A binder for this site must pair polar groups that are otherwise content in water. The target, a gammaproteobacterial protein containing a prolyl 4-hydroxylase alpha subunit Fe(2+) 2OG dioxygenase domain, presents β-strand flanked by loops that mix charged and aromatic side chains. The problem is to bury part of this surface without stranding its charges or hydrogen-bonding groups. Every structure here, and every gain, loss or lack of change, is a computational estimate rather than a measurement.

Target sequence: MIDYHRLYELANQLHQNYMAAQPFPHIVMEDVVEAGFLEQILQTFPTPEQTDSWRRMHVRSNNQDMQYAKLGLRSELEMPLQARQLIHALNSGPFLHFLERLTGIENLLPDPSLQGGGLHQILPGGVLGVHADFTRQERYQLDRRLNLLLFLNHDWQDQYGGNLELWSRDMSRCERNIRPEFGRCVIFNTDNTSFHGHPRRLTCPAGVTRKSIALYYYSNGRDDKSVRATTDTDWQSLPDLPKPESE

Starting 90-residue minibinder: GDDPPLEIEFTLNGKTIILEFTEDELRKIFEGGQASMLEEVREKVEEQASDDDDFDDDDIEDLFEDALDAVRQFLREYYGDDFAAAFLDS

The two are predicted to dock like this:
């Protein structure tokens, strides 16, 4: 399902690109996971109705939706077998070594509880505002270092919304507008100003959902002392500015 | 209006839990700081979730973590720089 040897060679080639990427260290990679295996995961991806194990949270602040229609499945015992196998592989020693070489971050650790991660789908009308993630996980007392997003959507249309947006550290502009295409993997550093999200409500047709796998990686301590330990999401108000064309 | 300033609707295992925080509760949480916030949020979560056999301890802890994040987000937006001074620098 994953060619670790190829990924390790790619990490050597792509490290400088990763570190130099704007607005913060990140990379967009294709073919990280074999397409045939991902297709099996997509074919068995549970619909919202197939299981009660989909976790849904709706947060309303002063009658405005801060988070709406995002479903999460983090219980590995409730996942289809192929999805669980992939998550195990993406948390394995060889994959962590790939990430360490790519990012320059040493001694990465997975999160066995999949806090905030696992299988995700966003329903029509759903939204996740631009934010920076927490940088300290209290459950295991670890520093959050990386986000990995693996998208599962064939033929995603720009008018649906839901492109992953990466915003400048001062929130003045959207720097990347990434379509959540099947097999696309986005990896980026976590710090207090790694602002990202999909802030416009999805307008995809009924029965179409934005599907992804989300994983987060941690370390015991970090050497960049300017990063504050935060345990909460830092949501941002968007400027009323045009966005770049999708990639 | 009559709607609470912060409402969290959480659904898992076919069950829906609604947490409502009044303006007075949120003000008391802000004034009481981190320890008060942890205590008040956990109490609300356990009151709503502990009566349901479909939620195990991990589910309750996850709901607590999500509710805590939502409360912190509200306080950060509502109190702005005062929140940062009171909660993040300690």
């Amino acid at each position: 399902m994953i060619d670790y040897h190829r990924l390790y060679e790619l990490a050597n080639q792509l490290h400088q690109n990763y570190m130099a990427a704007q607005p913060f260290p990140h990379i967009v990679m294709e073919d990280v996971v074999e397409a045939g295996f991902l297709e099996q995961i997509l074919q068995t991806f549970p619909t919202p109705e197939q299981t009660d194990s989909w976790r849904r949270m709706h947060v309303r602040s002063n009658n405005q939706d801060m988070q709406y229609a995002k479903l999460g499945l983090r219980s590995e015992l409730e996942m289809p077998l192929q999805a669980r196998q992939l998550i195990h592989a993406l948390n394995s020693g060889p994959f962590l070594h790939f990430l360490e070489r790519l990012t320059g971050i040493e001694n990465l650790l997975p999160d066995p509880s999949l806090q905030g991660g696992g299988l995700h789908q966003i329903l029509p009308g759903g939204v996740l505002g631009v934010h920076a993630d927490f940088t300290r996980q209290e459950r295991y007392q670890l520093d959050r270092r990386l986000n990995l997003l693996l998208f599962l959507n064939h033929d995603w249309q720009d008018q649906y919304g839901g492109n992953l947006e990466l915003w400048s550290r001062d929130m003045s502009r959207c720097e990347r507008n990434i379509r959540p295409e099947f097999g696309r993997c986005v990896i980026f550093n976590t710090d207090n100003t790694s602002f990202h999200g999909h802030p416009r409500r999805l307008t995809c047709p009924a029965g179409v959902t934005r599907k992804s796998i989300a994983l987060y990686y941690y370390s015991n301590g970090r050497d960049d002392k300017s990063v504050r330990a935060t345990t909460d999401t830092d949501w941002q108000s968007l400027p009323d500015l045009p966005k770049p064309e999708s990639e | 209006g009559d709607d609470p300033p912060l409402e969290i609707e959480f659904t898992l295992n076919g069950k829906t839990i609604i947490l409502e925080f009044t303006e007075d509760e949120l003000r008391k949480i802000f004034e009481g700081g981190q320890a008060s916030m942890l205590e008040e949020v956990r109490e609300k979560v356990e009151e709503q979730a502990s009566d349901d056999d479909d939620f195990d301890d991990d589910d309750i802890e996850d709901l607590f973590e999500d509710a805590l994040d939502a409360v912190r987000q509200f306080l950060r937006e509502y109190y702005g720089d005062d929140f940062a001074a009171a909660f993040l620098d300690s």

Initially, the binder's first strand pairs with the target backbone around Arg56 to Arg60, while its third helix contributes mostly polar contacts.

## Design 1: position 11

With p.Thr11Glu in the first strand, predicted binding is reduced. Both residues make a backbone hydrogen bond with target Arg56, and the pose shifts, adding contacts to target Arg74 and Arg139. These changes do not explain the decline, and threonine stays.

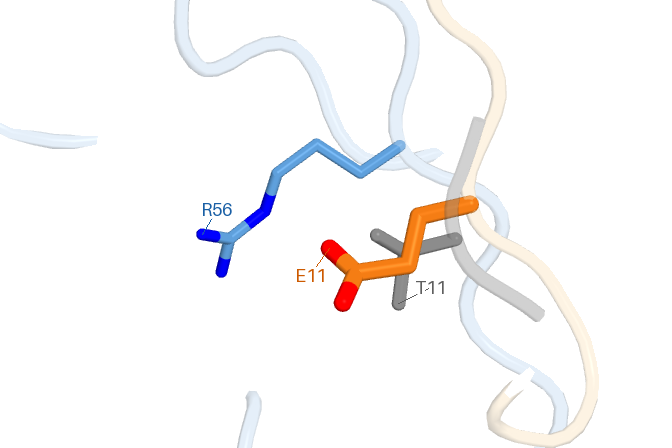
The p.Thr11Glu mutation beside target Arg56, with the old side chain gray, the new one orange and target residues blue. Each close-up shows one of several predicted models, with close polar atoms joined by dashes; only those that persist from model to model count as bonds in the text.

## Design 2: positions 12 and 62

Combining p.Leu12Tyr and p.Asp62Trp makes the modelled interface deteriorate sharply. Strand residue Leu12 originally rests against target Ser53 and Arg55, while Asp62 in the third helix forms salt bridges with target Arg74 and Arg139. The variant cannot be placed reliably. Added bulk or lost charge pairing could be responsible, and neither mutation is retained.

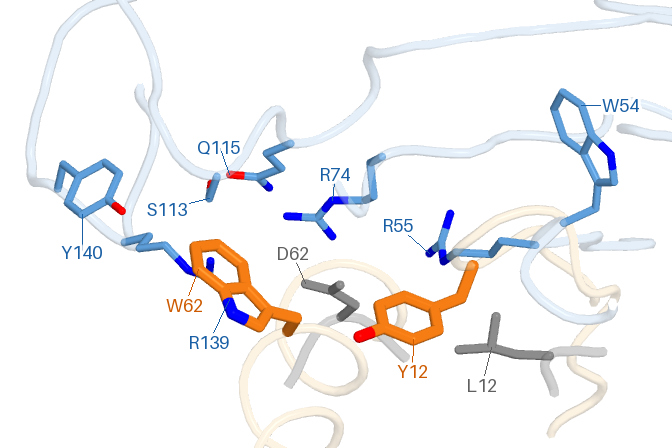
Mutations p.Leu12Tyr and p.Asp62Trp, overlaid on the earlier pose near target Arg55, Arg74 and Arg139.

## Design 3: positions 6 and 69

The pair p.Leu6Tyr and p.Asp69Ile scores far below the starting design. Strand residue Leu6 only grazes the target; Asp69, in the third helix, hydrogen-bonds to target Thr233 but lies near the like charge of target Asp232. Isoleucine would remove both attraction and repulsion. Without a dependable pose the cause remains open, and both mutations are dropped.

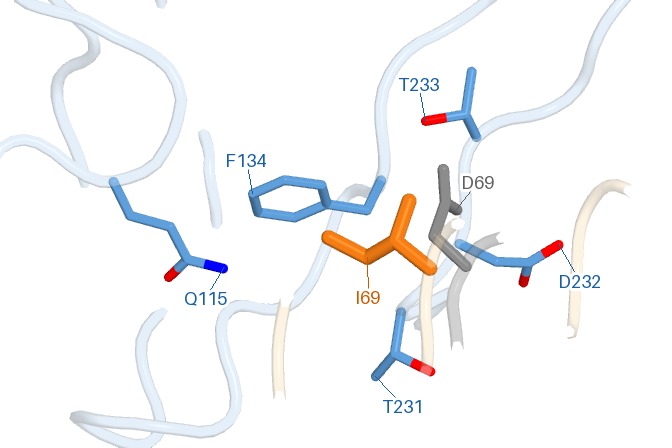
The p.Asp69Ile mutation, overlaid on the earlier pose near target Asp232 and Thr233.

## Design 4: the first strand

Computed binding goes down steeply with p.Leu6Asp, p.Glu7Tyr, p.Phe10Val and p.Leu12Arg. Beforehand, binder Glu7 pairs with the backbone of target Arg60, and binder Phe10 and Leu12 lie against target Arg55. No convincing complex emerges. Losing hydrophobic side chains may destabilize the strand or its docking, so the original strand remains.

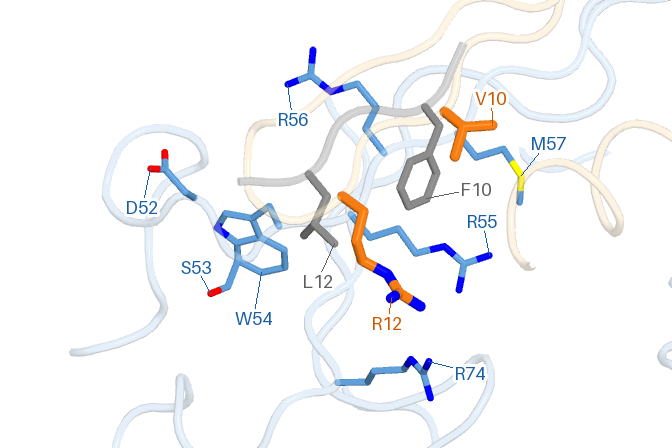
Mutations p.Phe10Val and p.Leu12Arg with target Ser53, Arg55 and Met57.

## Design 5: positions 13 and 65

The modelled interface improves with p.Asn13Lys and p.Glu65Gln. In the loop after the first strand, Lys13 preserves the backbone hydrogen bond to target Asp52. In the third helix, Gln65 gives up glutamate's hydrogen bond to target Gln115 and finds no lasting partner. A positive charge near Asp52 might help, but the contacts do not establish why the pair succeeds. This becomes the best design so far.

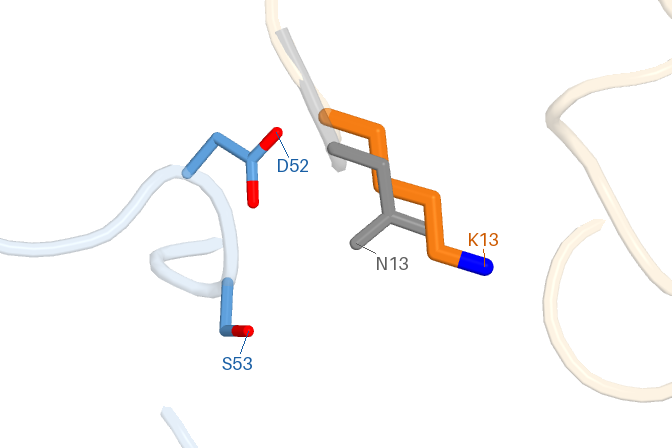
The p.Asn13Lys mutation beside target Asp52 and Ser53.

## Design 6: positions 8, 10, 12 and 72

A design carrying p.Ile8Thr, p.Phe10Tyr, p.Leu12Lys and p.Arg72Ile is expected to be a much weaker binder than design 5. The original strand residues contact target Met57, Arg55 and Ser53, and Arg72 in the third helix hydrogen-bonds to target Thr231. The new pose is too uncertain to interpret. A more polar strand is a plausible liability, though no mutation is isolated, and all are discarded.

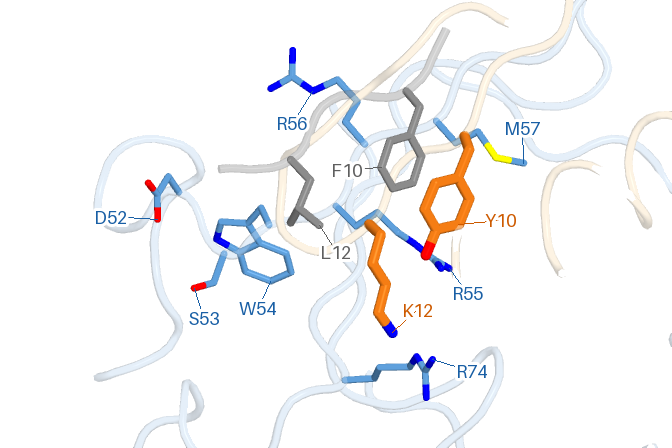
Mutations p.Phe10Tyr and p.Leu12Lys, overlaid on the earlier pose near target Ser53 and Arg55.

## Design 7: position 72

On its own, p.Arg72Trp greatly improves predicted binding. Where arginine meets target Thr231 and Asp232, tryptophan lies against target Phe134 and hydrogen-bonds to the backbone of target Ala132. The indole ring suits this spot, offering both an aromatic face and a donor.

The binder also repositions: its third helix loses contacts to target Thr233, Asp234 and Trp235, while Gln34 and Met37 of its second helix reach target Phe134. The gain plausibly comes from burying that phenylalanine. This is now the best design so far.

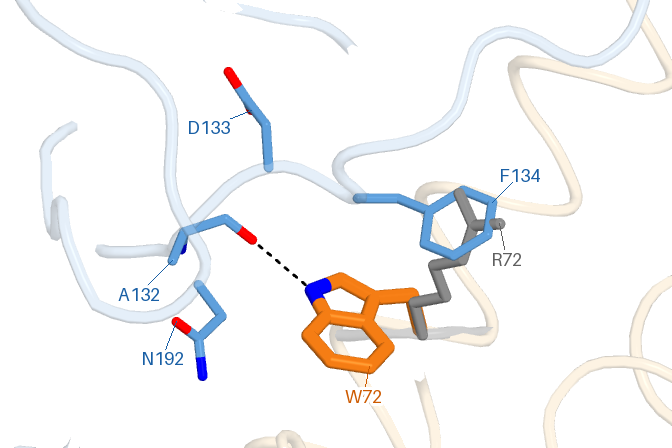
The p.Arg72Trp mutation near target Ala132 and Phe134, with the old binder overlaid on the new pose.

## Design 8: position 62

Predicted binding is essentially unchanged by p.Asp62Ser. Serine replaces the salt bridge to target Arg74 with a hydrogen bond and loses the bond to target Gln115. Binder Asp59 now pairs with that arginine, suggesting that neighbouring acids can compensate. Design 7 stands.

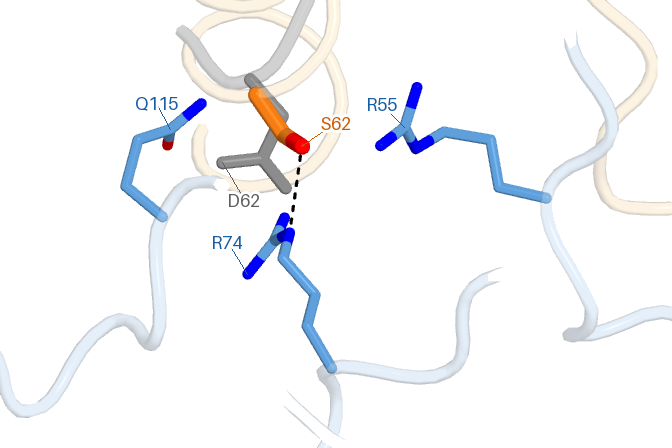
The p.Asp62Ser mutation with target Arg55, Arg74 and Gln115.

## Design 9: positions 11 and 38

Together, p.Thr11Glu and p.Leu38Val score about level with design 7. Binder Glu11 keeps the backbone bond to target Arg56, and in the second helix valine touches target Glu138 as leucine does. Preserved contacts fit the neutral result, although the contrast with design 1 is unexplained. Neither mutation is adopted.

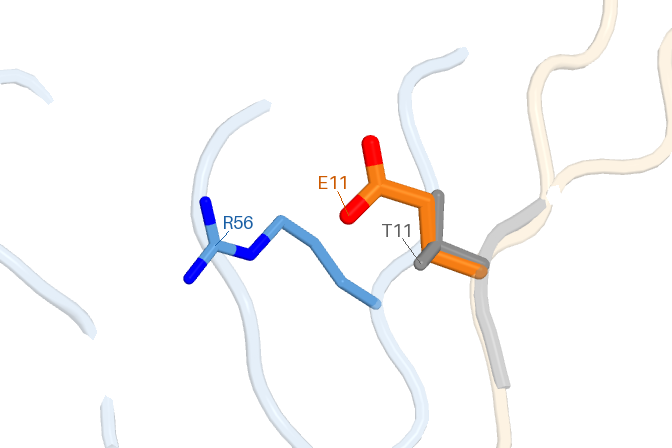
The p.Thr11Glu mutation beside target Arg56.

## Design 10: positions 3, 65, 69 and 81

With p.Asp3Met, p.Gln65Tyr, p.Asp69Tyr and p.Asp81Phe, the modelled interface deteriorates markedly. The loop positions, 3 and 81, make little contact before or after. In the current pose, binder Gln65 hydrogen-bonds to the backbone of target Arg136 and Glu138, and binder Asp69 pairs with target Arg144. The tyrosines forfeit these interactions, although Tyr69 bonds to target His131 and Asp133.

The pose shifts and binder Gln34 leaves target Phe134. Two large rings may fit poorly against this loop, but their individual effects are unknown. The set is rejected.

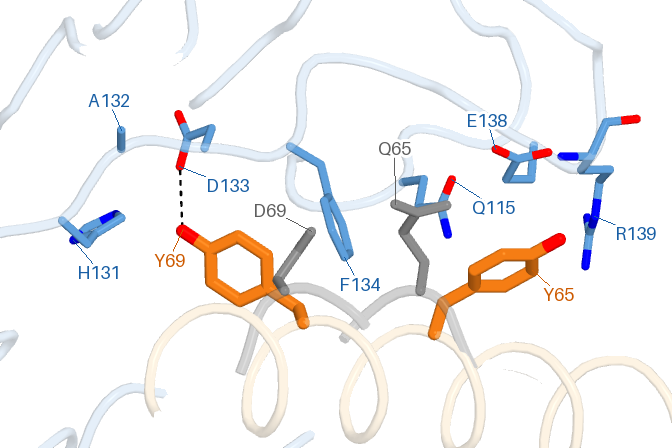
Mutations p.Gln65Tyr and p.Asp69Tyr near target His131, Asp133, Phe134 and Glu138.

## Design 11: position 73

Computed binding holds steady with p.Gln73Asn in the third helix. Glutamine lies against target Met66 and His131, whereas the shorter amide bonds to the backbone of target Ala132. Binder Trp72 loses its own bond there as the pose shifts, so the exchange may simply balance. Design 7 remains the best design so far.

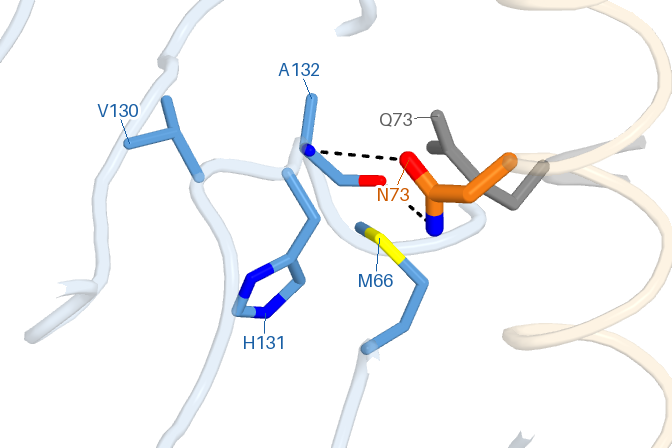
The p.Gln73Asn mutation with target Met66, His131 and Ala132.

## Design 12: position 5

The loop mutation p.Pro5Leu leaves predicted binding about the same. A backbone hydrogen bond to target Asn62 gives way to one with target Ser61, apparently an even trade. Proline is kept.

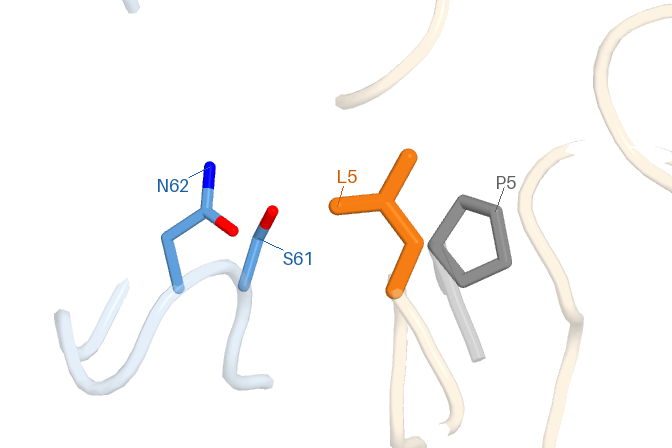
The p.Pro5Leu mutation beside target Ser61 and Asn62.

## Design 13: position 80

Introducing p.Gly80Pro after the third helix scores on a par with design 7. Unlike glycine, proline rests against target Trp235, and the pose shifts. This nonpolar contact brings no evident net benefit and is not carried forward.

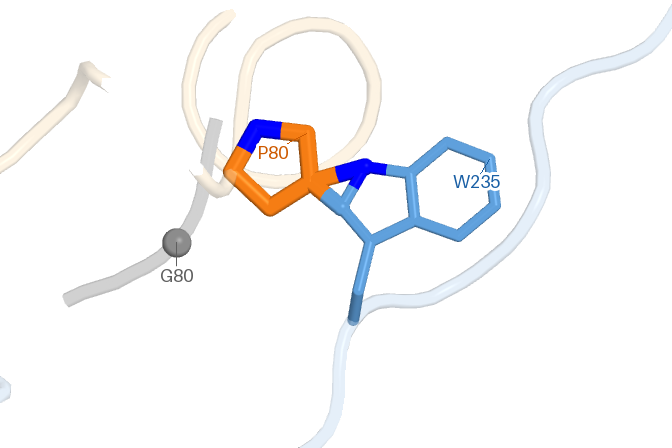
The p.Gly80Pro mutation beside target Trp235.

## Design 14: positions 3, 76, 78 and 82

Predicted binding barely changes with p.Asp3Pro, p.Arg76Leu, p.Tyr78Asn and p.Asp82Thr. In the third helix, Leu76 touches target Ala132 in place of arginine's contacts with target Asn192 and Phe195, and Asn78 loses tyrosine's contact with target Pro244. In the loops, Thr82 surrenders a hydrogen bond to target Trp235, while position 3 stays peripheral. These contacts seem dispensable, or their losses are offset; design 7 is retained.

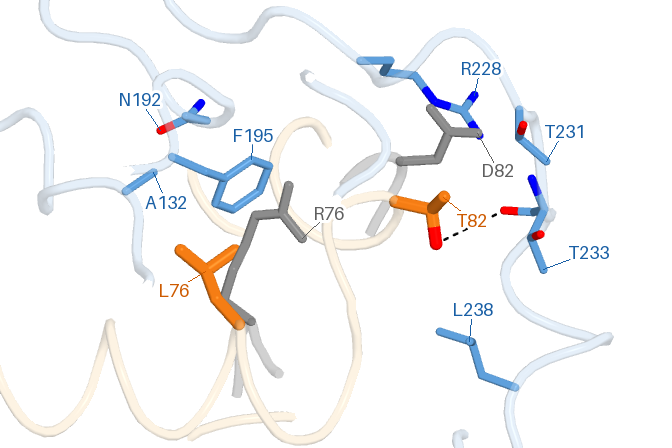
Mutations p.Arg76Leu and p.Asp82Thr near target Ala132, Asn192, Phe195 and Thr231.

## Design 15: positions 35, 69, 73 and 76

The combination p.Ala35Asp, p.Asp69Thr, p.Gln73Asn and p.Arg76Leu is expected to be a stronger binder than design 7. Position 35, in the second helix, makes no persistent target contact as either residue. Binder Thr69 trades the salt bridge with target Arg144 for a hydrogen bond to the backbone of target Phe134. Binder Asn73 bonds to the backbone of target Ala132, and Leu76 lies against target Phe195, losing arginine's bond to target Asn192.

The pose shifts, and short polar side chains plausibly let the helix fit the loop backbone more closely. Since p.Gln73Asn is neutral alone and p.Arg76Leu appears in a neutral set, the gain may depend on the other mutations or on the combination. All four are kept.

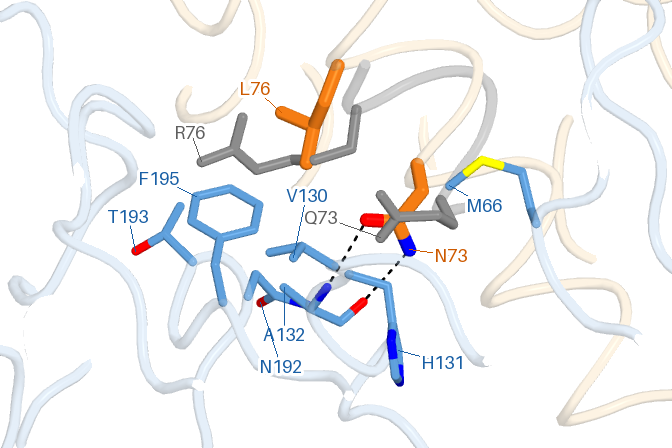
Mutations p.Gln73Asn and p.Arg76Leu near target His131, Ala132, Asn192 and Phe195.

## What the target asks of a binder

Design 15 is the best overall, scoring far above the start with a confidently predicted interface. It carries p.Asn13Lys, p.Ala35Asp, p.Glu65Gln, p.Asp69Thr, p.Arg72Trp, p.Gln73Asn and p.Arg76Leu.

Its sequence: GDDPPLEIEFTLKGKTIILEFTEDELRKIFEGGQDSMLEEVREKVEEQASDDDDFDDDDIEDLFQDALTAVWNFLLEYYGDDFAAAFLDS

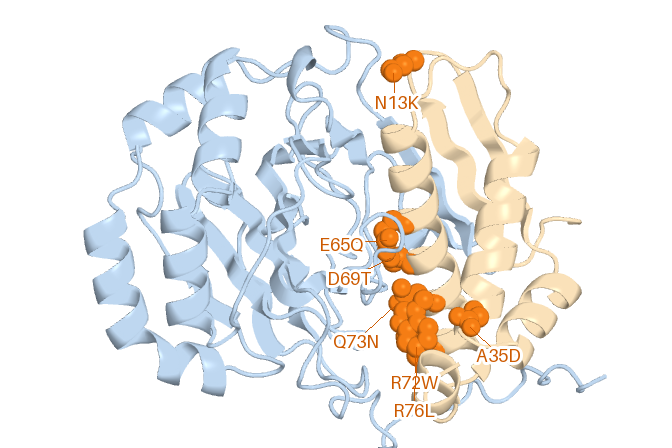
The final complex, with the target pale blue, the binder pale orange and side chains that differ from the start as orange spheres.

The predictions favor a strand that pairs through binder positions 7, 9 and 11 with target Arg60, His58 and Arg56, supported by hydrophobic Ile8, Phe10 and Leu12. They most clearly favor tryptophan at binder position 72 against target Phe134, which binder Gln34, Met37, Leu68 and Leu88 also cover.

Nearby, the best model uses neutral polar side chains at binder positions 65, 69 and 73 to bond with the target's loop backbone, and leucine at 76 against target Phe195. Binder aspartates 56, 58, 59, 62 and 66 meet target Arg55, Arg74 and Arg139, with serine tolerated at 62.

The predictions disfavor replacing the binder's hydrophobic strand residues, especially Leu12, with polar or charged ones, and placing tyrosines at 65 and 69 together. Both cautions rest on designs with several mutations, so they apply more firmly to the combinations than to any single residue.